# Nanobody contacts with a HicA family toxin

The starting design was a 124-residue nanobody (VHH) modelled against the β-strands of a type II toxin-antitoxin system HicA family toxin from an Anaerolineae bacterium. All structures and binding outcomes described here are computational predictions, and none was measured. Residues are numbered sequentially along each chain, not by an antibody scheme.

Target sequence: MSKRAKRLQRIRQNPRNVSLRELQAVLEDFGFVLDRSSGSHHSFVGTINGEAVLLTIPLAHPLKAVYVKQALALIDQVVDESDEEVDEEAAHDQE

Starting nanobody: QVQLVESGGGLVQPGGSLRLSCAASGFTFSDYSMGWFRQDPGKEREFVAALIGSSGITAYADSVKGRFTISRDNAKNTLYLQMNNPKPEDTAVYYCARNDGSGRISDQRAFDYWGQGTQVTVSS

Predicted structure:
Amino acid sequence: MSKRAKRLQRIRQNPRNVSLRELQAVLEDFGFVLDRSSGSHHSFVGTINGEAVLLTIPLAHPLKAVYVKQALALIDQVVDESDEEVDEEAAHDQE
Amino acid sequence: QVQLVESGGGLVQPGGSLRLSCAASGFTFSDYSMGWFRQDPGKEREFVAALIGSSGITAYADSVKGRFTISRDNAKNTLYLQMNNPKPEDTAVYYCARNDGSGRISDQRAFDYWGQGTQVTVSS
């Protein structure tokens, strides 16, 4: 199991006790980049099937589980994509 | 409060050029992803272009790639759409929009504030 898969599993097992730092690290492992931060929330940008996807997470300590689960759902789409292909990066013809 | 005001629309001939502007106020402009959408009467808004936040990544609808360019001037709190070689199919009301949601960048539901729109008409 890769290092990034281990981080992902820890968060899946306990989504109610996730810090922004932990979630950001996992998001970055799967190709998301912090796009915007403010005192109230962080926005990340990633790519799924060649299309830019945005994720906005309200800040809390720990993060609210609903938003952690939302992030995991997007990461699952990236994982499924990787399982089916030779690694292709970022935006191309597909949306 | 958040305000987006488009300008620069008008009549343009095919093969010419036009630059749209979107003046932003009421928020820290440089912190947000911004986009341009367009709409014919009675239809849903169609994605045109987006400029992704601090990363500077741009995205374009296939129909405008190579012809339109999105840019921003953070010192002026202004978003631009440079429309080169416009076609009659580009005739629409163009809207500036700010992202503060989640979803695909081409999905209008990912955008929370919208301008009033500016009409662009490409003569045939």
């Amino acid at each position: 199991m890769s290092k990034r898969a281990k981080r992902l599993q820890r968060i899946r097992q306990n989504p109610r006790n996730v810090s922004l730092r932990e979630l950001q690290a996992v998001l970055e492992d799967f190709g998301f980049v912090l796009d915007r931060s403010s005192g109230s929330h962080h926005s990340f940008v990633g790519t799924i099937n060649g299309e830019a996807v945005l994720l906005t997470i309200p800040l809390a300590h720990p993060l609210k589980a609903v938003y952690v689960k939302q992030a995991l759902a997007l990461i699952d789409q990236v994982v499924d994509e990787s399982d089916e292909e030779v690694d292709e990066e970022a935006a191309h013809d597909q949306e | 409060q958040v305000q987006l005001v488009e300008s620069g629309g008008g009549l343009v001939q095919p093969g010419g050029s036009l630059r749209l502007s979107c003046a932003a106020s009421g928020f820290t402009f440089s912190d947000y992803s911004m986009g341009w959408f367009r709409q014919d009467p009675g239809k849903e808004r169609e994605f045109v272009a987006a400029l992704i936040g601090s990363s500077g990544i741009t995205a374009y609808a296939d129909s405008v790639k190579g012809r339109f360019t999105i840019s921003r001037d953070n010192a002026k709190n202004t978003l631009y759409l440079q429309m080169n070689n416009p076609k009659p199919e580009d005739t629409a009301v163009y809207y500036c929009a700010r992202n503060d949601g989640s979803g695909r960048i081409s999905d209008q539901r990912a955008f929370d504030y919208w301008g009033q729109g500016t009409q662009v008409t490409v003569s045939s």

CDR3 ran alongside a target strand, with nanobody G103 and I105 pairing backbone to backbone with target L54 and A52. Nanobody G101 and S102 hydrogen-bonded to target T56, while D100 and R104 formed salt bridges with target R36 and E51, respectively. From CDR1 and CDR2, S33 and S54 hydrogen-bonded to target D35, D31 and Y32 lay against target R36, and I52 rested on target V45.

Each trial mutated the current lead, initially the starting design, and was compared with it. Mutations were carried forward only when a variant became the lead.

## CDR2 and CDR3 against the target strands

In trial 1, S55->D/N99->R made computed binding go down. Nanobody S55 had grazed target D35, and N99 had lain against target L54. The variant could not be placed with confidence, but an acid beside an aspartate and a long cation beside a leucine were both plausible mismatches.

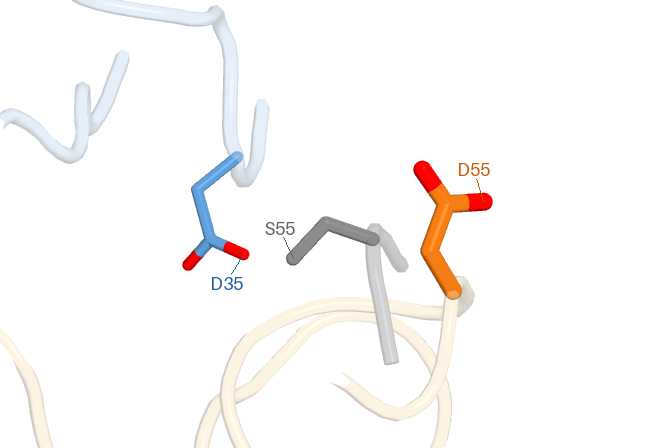
S55->D near target D35, with the variant laid onto the earlier pose; in close-ups, old side chains are gray, new ones orange and target residues blue. The close-ups each come from a single predicted structure, whose polar contacts are dashed; only those that persist from model to model count as bonds in the text.

Trial 2, G101->L/S102->L, left the nanobody much less likely to bind, by the model. Both original residues had hydrogen-bonded to target T56, and no reliable pose remained. Leucine lacks the hydroxyl with which serine can bond to a backbone, and the added bulk may have crowded the loop.

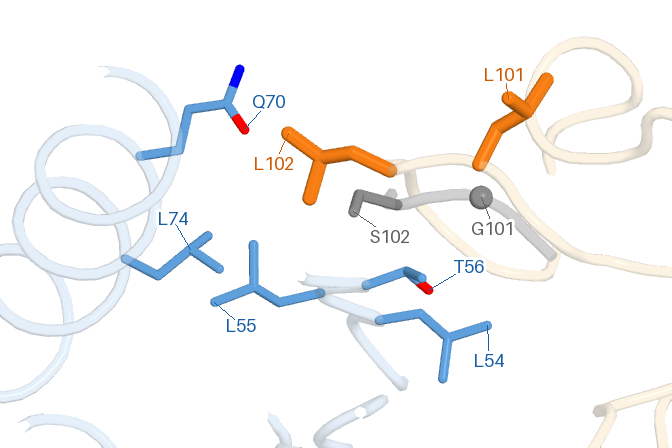
G101->L/S102->L near target L54, L55, T56 and Q70.

With N99->I/G103->A in trial 3, computed binding fell and the pose became uncertain. Nanobody N99 had touched the target at L54, where G103 paired with the backbone. Alanine can make the same backbone bond, but may not have suited a conformation open to glycine.

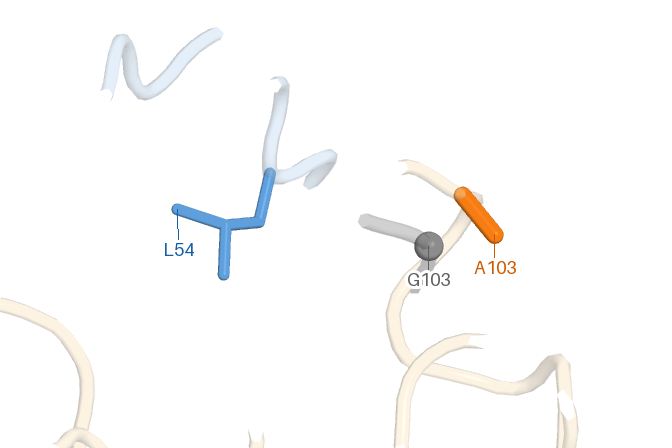
G103->A beside target L54.

Trial 4 introduced S54->F/S106->V, and computed binding dropped sharply. These serines had hydrogen-bonded to target D35 and E51, respectively. No dependable pose emerged; replacing hydroxyls with hydrocarbon probably served these acidic sites poorly.

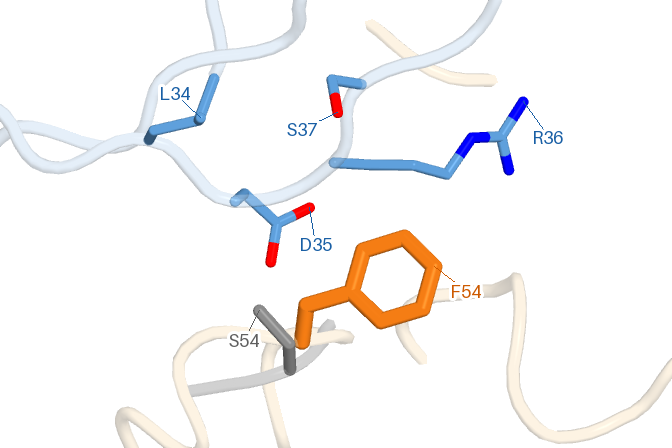
S54->F near target L34, D35, R36 and S37.

## Around target D35, R36 and V45

In trial 5, S54->R/D100->E made computed binding go up, and the variant became the current lead. Nanobody R54 kept the backbone hydrogen bond to target D35 but lost the serine's bond to that residue's backbone. E100 gave up the salt bridge to target R36 and the bond to H41, only brushing T56. These losses did not explain the gain, although a positive charge near target D35 may have helped even without a salt bridge.

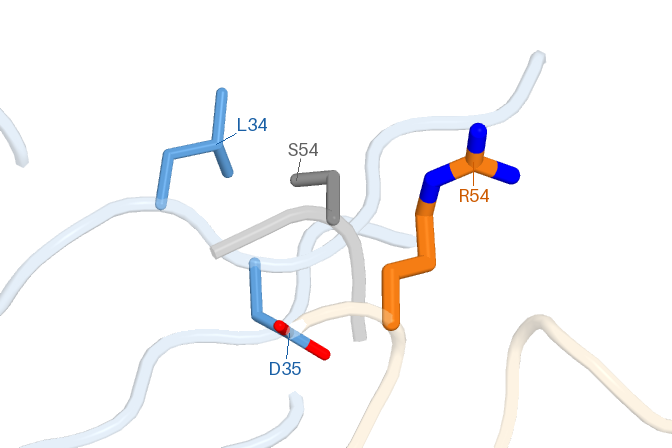
S54->R beside target L34 and D35.

Trial 6, Y32->F/I52->L, left computed binding essentially level, and the lead stood. Nanobody F32 still lay against target R36, and L52 against target V45, as expected of conservative replacements. A salt bridge from nanobody E100 to target R36 and a backbone bond from G101 to target T56 appeared without evident benefit.

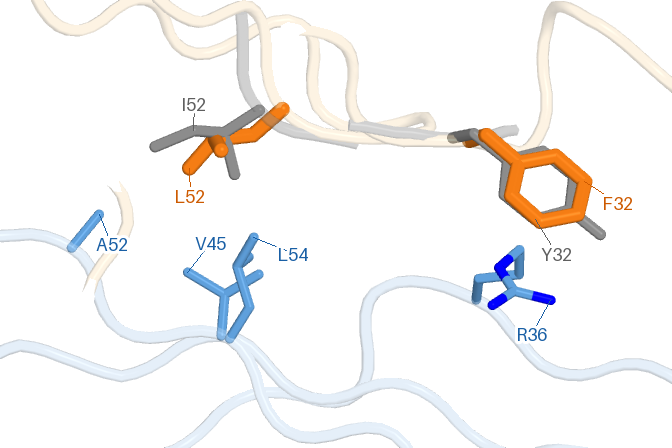
Y32->F/I52->L near target R36, V45, A52 and L54.

After I52->T/G101->E in trial 7, the nanobody was more likely to bind, by the model, and this variant took over as lead. T52 kept the contact with target V45, and E101, like the glycine, only skimmed target L54 and T56. Nanobody S33, G53 and R54 gained hydrogen bonds to target D35, while R104 lost its bond to target Q77. The smaller, more polar threonine may have let CDR2 settle around the aspartate.

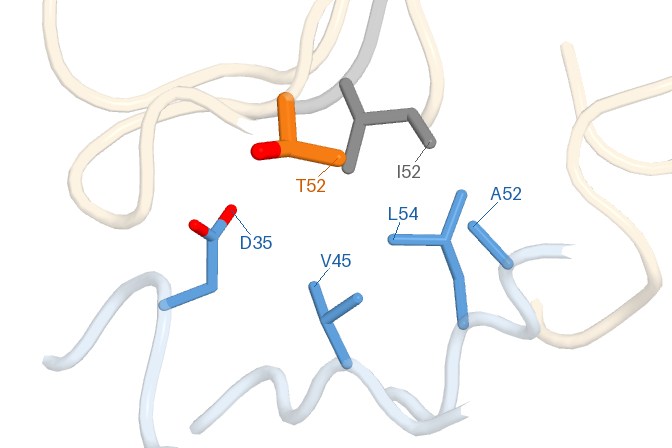
I52->T among target D35, V45, A52 and L54.

## The strand from target E51 to T56

Trial 8 combined S55->Y/E100->N/S102->V/R104->F, and computed binding went far down. In the lead, nanobody S55 hydrogen-bonded to target D35, and S102 to target Q70 and the T56 backbone. E100 was only loosely engaged, and R104 lay against target E51. Losing the small hydroxyl side chains was a plausible cause, but the pose was unresolved and no mutation could be singled out.

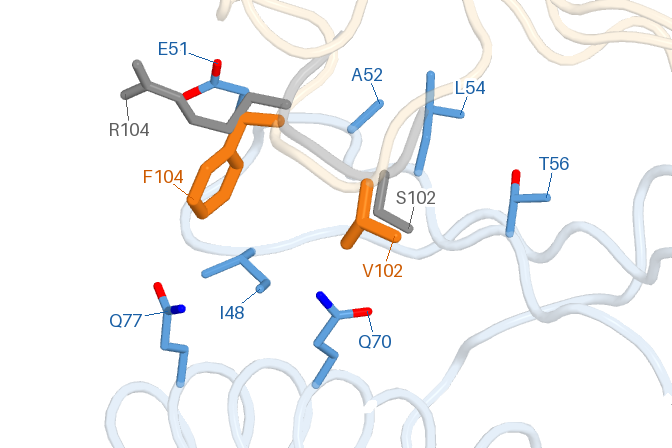
S102->V/R104->F near target E51, L54, T56 and Q70.

For S102->E/I105->S in trial 9, the model gave a steep fall in binding and no trustworthy pose. Nanobody S102 had nestled against target L55, and I105 had covered target A52 and L54. Glutamate may have been too large for the serine's site, while serine offered little nonpolar surface in place of isoleucine.

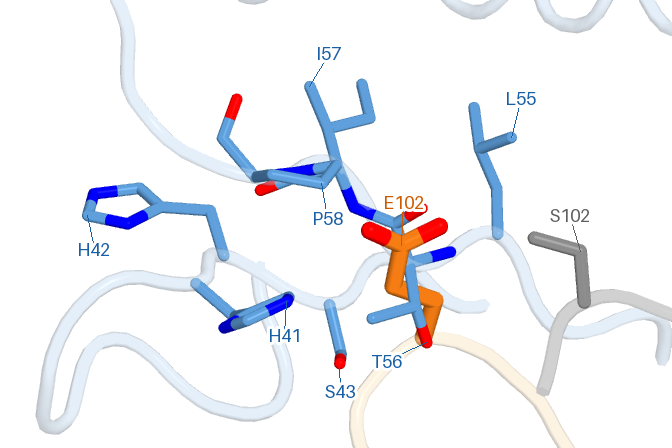
S102->E near target H41, L55, T56 and P58, with the variant laid onto the earlier pose.

Trial 10, T52->S/N99->M, made the nanobody much less likely to bind, by the model. S52 gained a hydrogen bond to target D35 but left target V45, which nanobody I57 now touched. M99 stayed against target L54, while I105 lost that contact, and S33 and R54 lost bonds to target D35. Threonine's methyl group may have helped seat CDR2, or methionine may have displaced its neighbors.

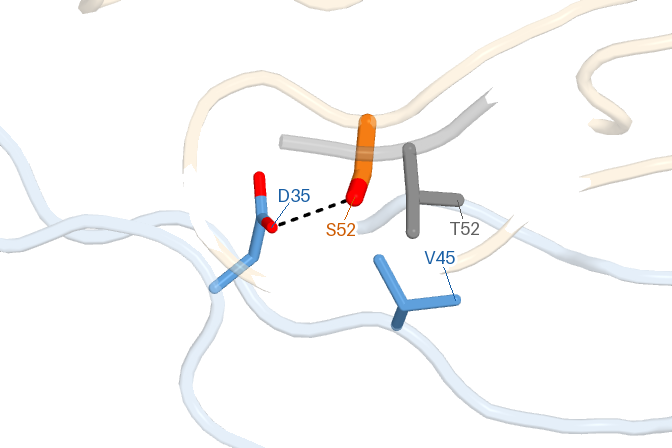
T52->S near target D35 and V45.

Computed binding declined with S102->R/R104->T in trial 11. Nanobody R102 lost the serine's bonds to target T56 and Q70, whereas T104 still touched target E51. Nanobody E101 gained a backbone bond to target T56 but came close to the like-charged target D35, to which S33 and R54 lost bonds. This again suggested that position 102 suited a small hydrogen-bonding residue.

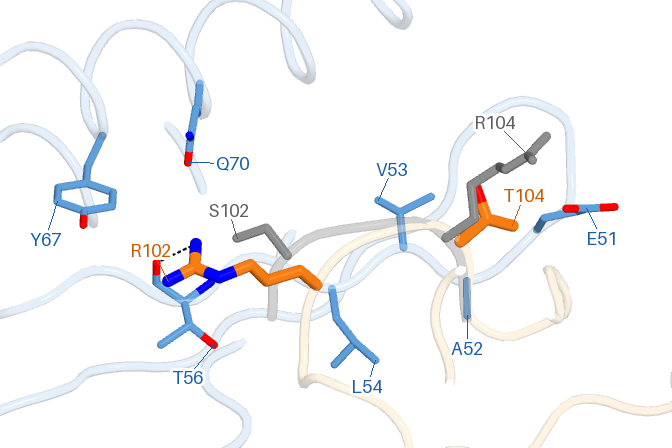
S102->R/R104->T near target E51, V53, T56 and Q70.

In trial 12, S33->V/N99->T/E100->D/R104->Y sent computed binding sharply up, giving a new lead. Nanobody V33 kept the contact with target L54 but not the bond to D35, and T99 made no persistent contact. Restored D100 formed a salt bridge with target R36 and a backbone bond to T56, while Y104 spread across target E51 and V53.

Elsewhere, nanobody D31 gained a salt bridge to target R36, and T52 a bond to target D35. R54 exchanged one bond to the D35 backbone for another, I105 left target L54, and S106 lost its backbone bond to target E51. Acids around the arginine and a broad ring over the strand could both have contributed, but their effects were not separated.

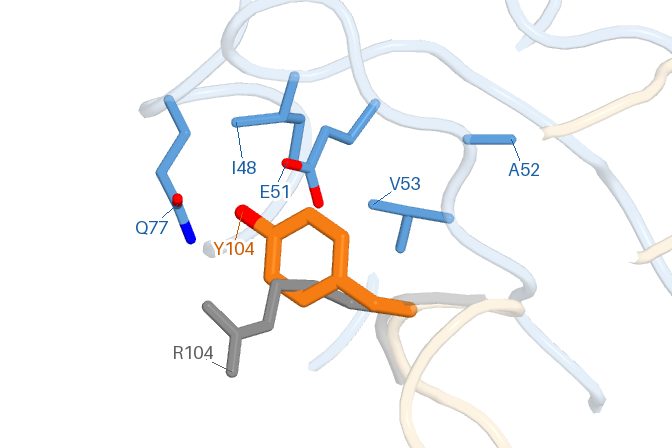
R104->Y near target I48, E51, A52, V53 and Q77.

## The charged flanks at target D35, R36 and E51

Trial 13, T52->I/R54->S/S55->G/Y104->S, lowered computed binding greatly. The replaced CDR2 residues had all hydrogen-bonded to target D35, and nanobody Y104 had covered target E51 and V53. The model settled on no pose, perhaps because both flanks lost side-chain contacts at once.

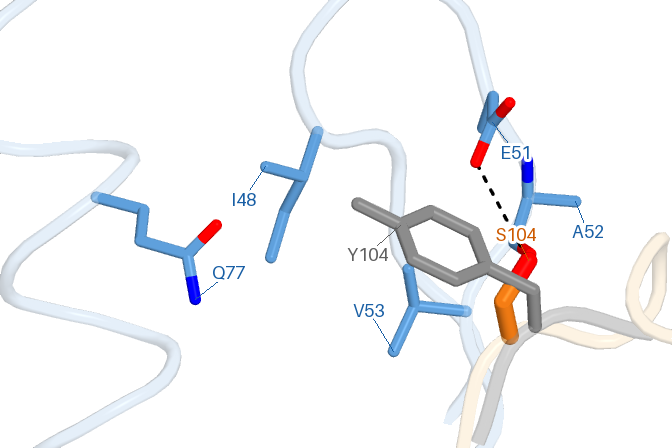
Y104->S near target I48, E51, V53 and Q77.

With D31->Q/T52->D in trial 14, the nanobody was far less likely to bind, by the model, and its placement was unreliable. D31 had engaged target R36 and S38, and T52 had spanned target D35 and V45. Glutamine could not supply a salt bridge, and the new aspartate would probably have been repelled by target D35.

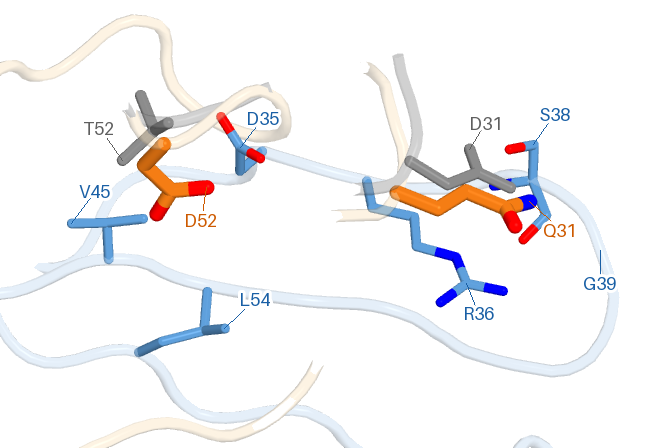
D31->Q/T52->D near target D35, R36, S38 and V45, with the variant laid onto the earlier pose.

Trial 15 made D31->S/Y104->D, with a large drop in computed binding. Nanobody S31 still touched target R36 but lost the salt bridge and the bond to S38. D104 gave up the ring's contacts and put a negative charge beside target E51. Both changes appeared to worsen charge pairing, and a regained contact between nanobody I105 and target L54 did not compensate.

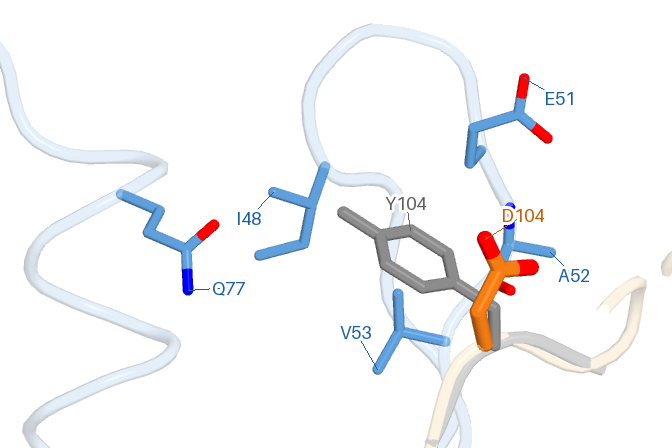
Y104->D near target I48, E51, A52 and V53.

T52->H/D100->S, in trial 16, also took computed binding far down. No credible pose was obtained. Histidine may have fitted poorly where threonine had sat between target D35 and V45, and serine could not replace the salt bridge from nanobody D100 to target R36.

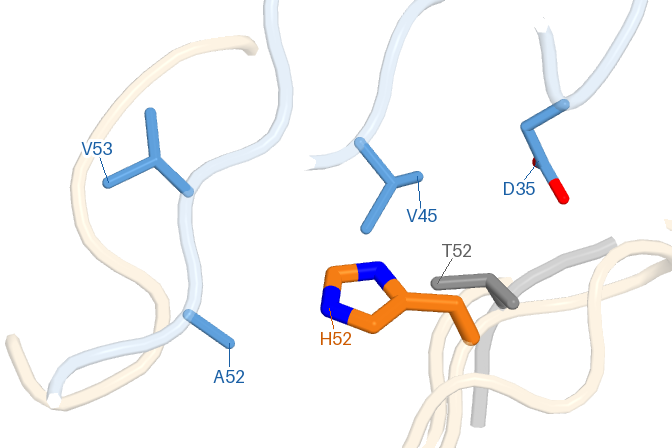
T52->H near target D35, V45, A52 and V53.

In trial 17, R54->Q/S55->K/Y104->I/S106->K made the nanobody much less likely to bind, by the model. Q54 and K55 kept their own backbone bonds to target D35 but lost the other bonds to it, reaching instead toward target R36 and S38, and L34, respectively. Nanobody I104 hardly met the strand, and T52 left target V45. New contacts, including a salt bridge from nanobody K106 to target E51, apparently did not offset these losses.

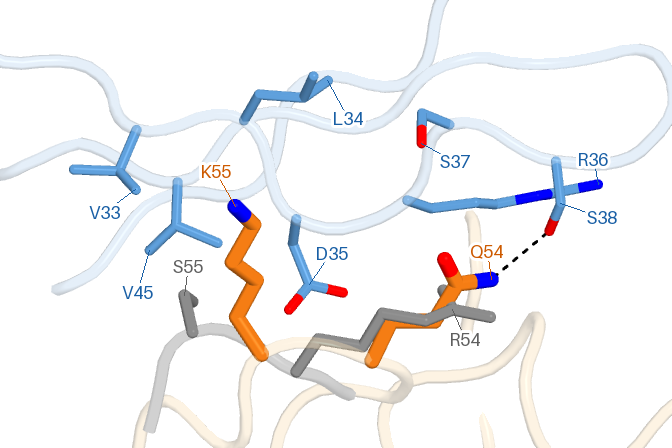
R54->Q/S55->K near target L34, D35, R36 and S38.

Computed binding fell heavily with R54->S/T99->I/Y104->I/R109->G in trial 18. Nanobody S54 touched target R36 but held target D35 only through its own backbone. I99 gained contact with target L54, I104 touched target E51 but not V53, and position 109 stayed disengaged. Although unmutated, nanobody D100 lost its links to target R36 and T56, suggesting that CDR3 had shifted.

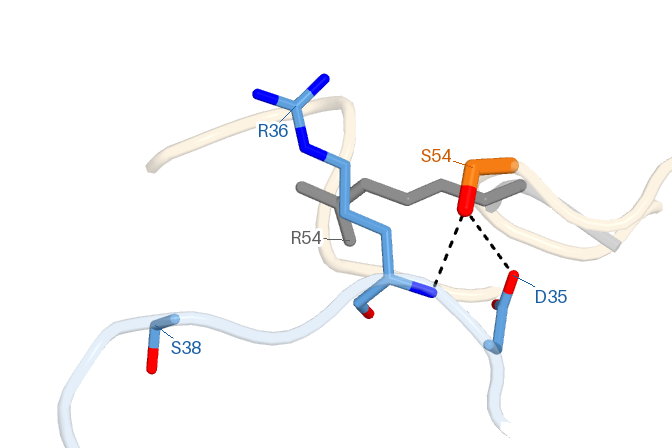
R54->S near target D35, R36 and S38.

Trial 19, S55->E/D100->T/E101->N/Y104->H, reduced computed binding markedly and left the pose undetermined. It exchanged a serine bonded to target D35 for an acid, removed an acid paired with target R36, and shrank the ring over target E51 and V53. Any of these could have mattered; nanobody E101 had made only glancing contact.

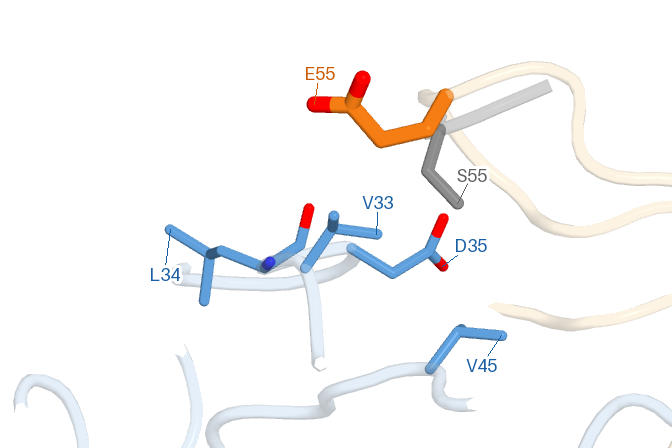
S55->E near target V33, L34, D35 and V45, with the variant laid onto the earlier pose.

## The interface as a whole

The best design came from trial 12. It had a confidently predicted interface and was far more likely to bind than the starting design, by the model. It carried S33->V/I52->T/S54->R/N99->T/G101->E/R104->Y, with position 100 back at aspartate.

Final nanobody: QVQLVESGGGLVQPGGSLRLSCAASGFTFSDYVMGWFRQDPGKEREFVAALTGRSGITAYADSVKGRFTISRDNAKNTLYLQMNNPKPEDTAVYYCARTDESGYISDQRAFDYWGQGTQVTVSS

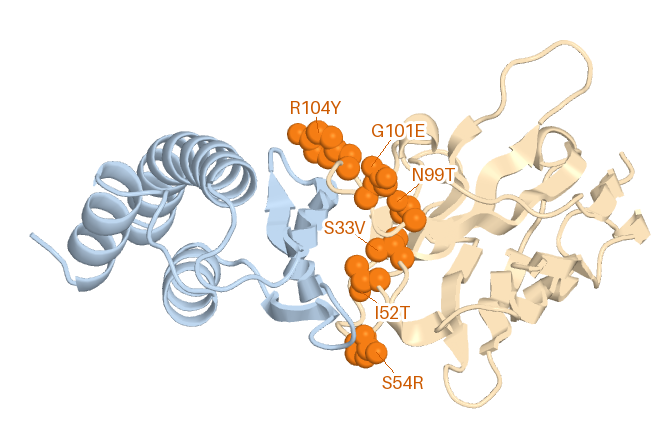
The final complex, with the target pale blue, the nanobody pale orange and side chains that differ from the start as orange spheres.

Because every trial changed several residues, preferences at individual positions remained inferences. The predictions favored a CDR3 paired with the target backbone at A52, L54 and T56, using nanobody I105, G103 and the small hydroxyl side chain of S102. They favored tyrosine at nanobody position 104 over target E51 and V53, and nonpolar contacts from nanobody V33 to target L54 and from I57 to target V45.

Around target D35, the preferred arrangement was a hydrogen-bonding CDR2: threonine at 52, which also reached target V45, then glycine, arginine and serine. Target R36 was best served by aspartates at nanobody positions 31 and 100, although glutamate at 100 was tolerated in earlier leads. The predictions disfavored acids facing target D35 or E51, larger residues at nanobody positions 55 and 102, and added contacts that came at the expense of the bonds to target D35, R36 and T56.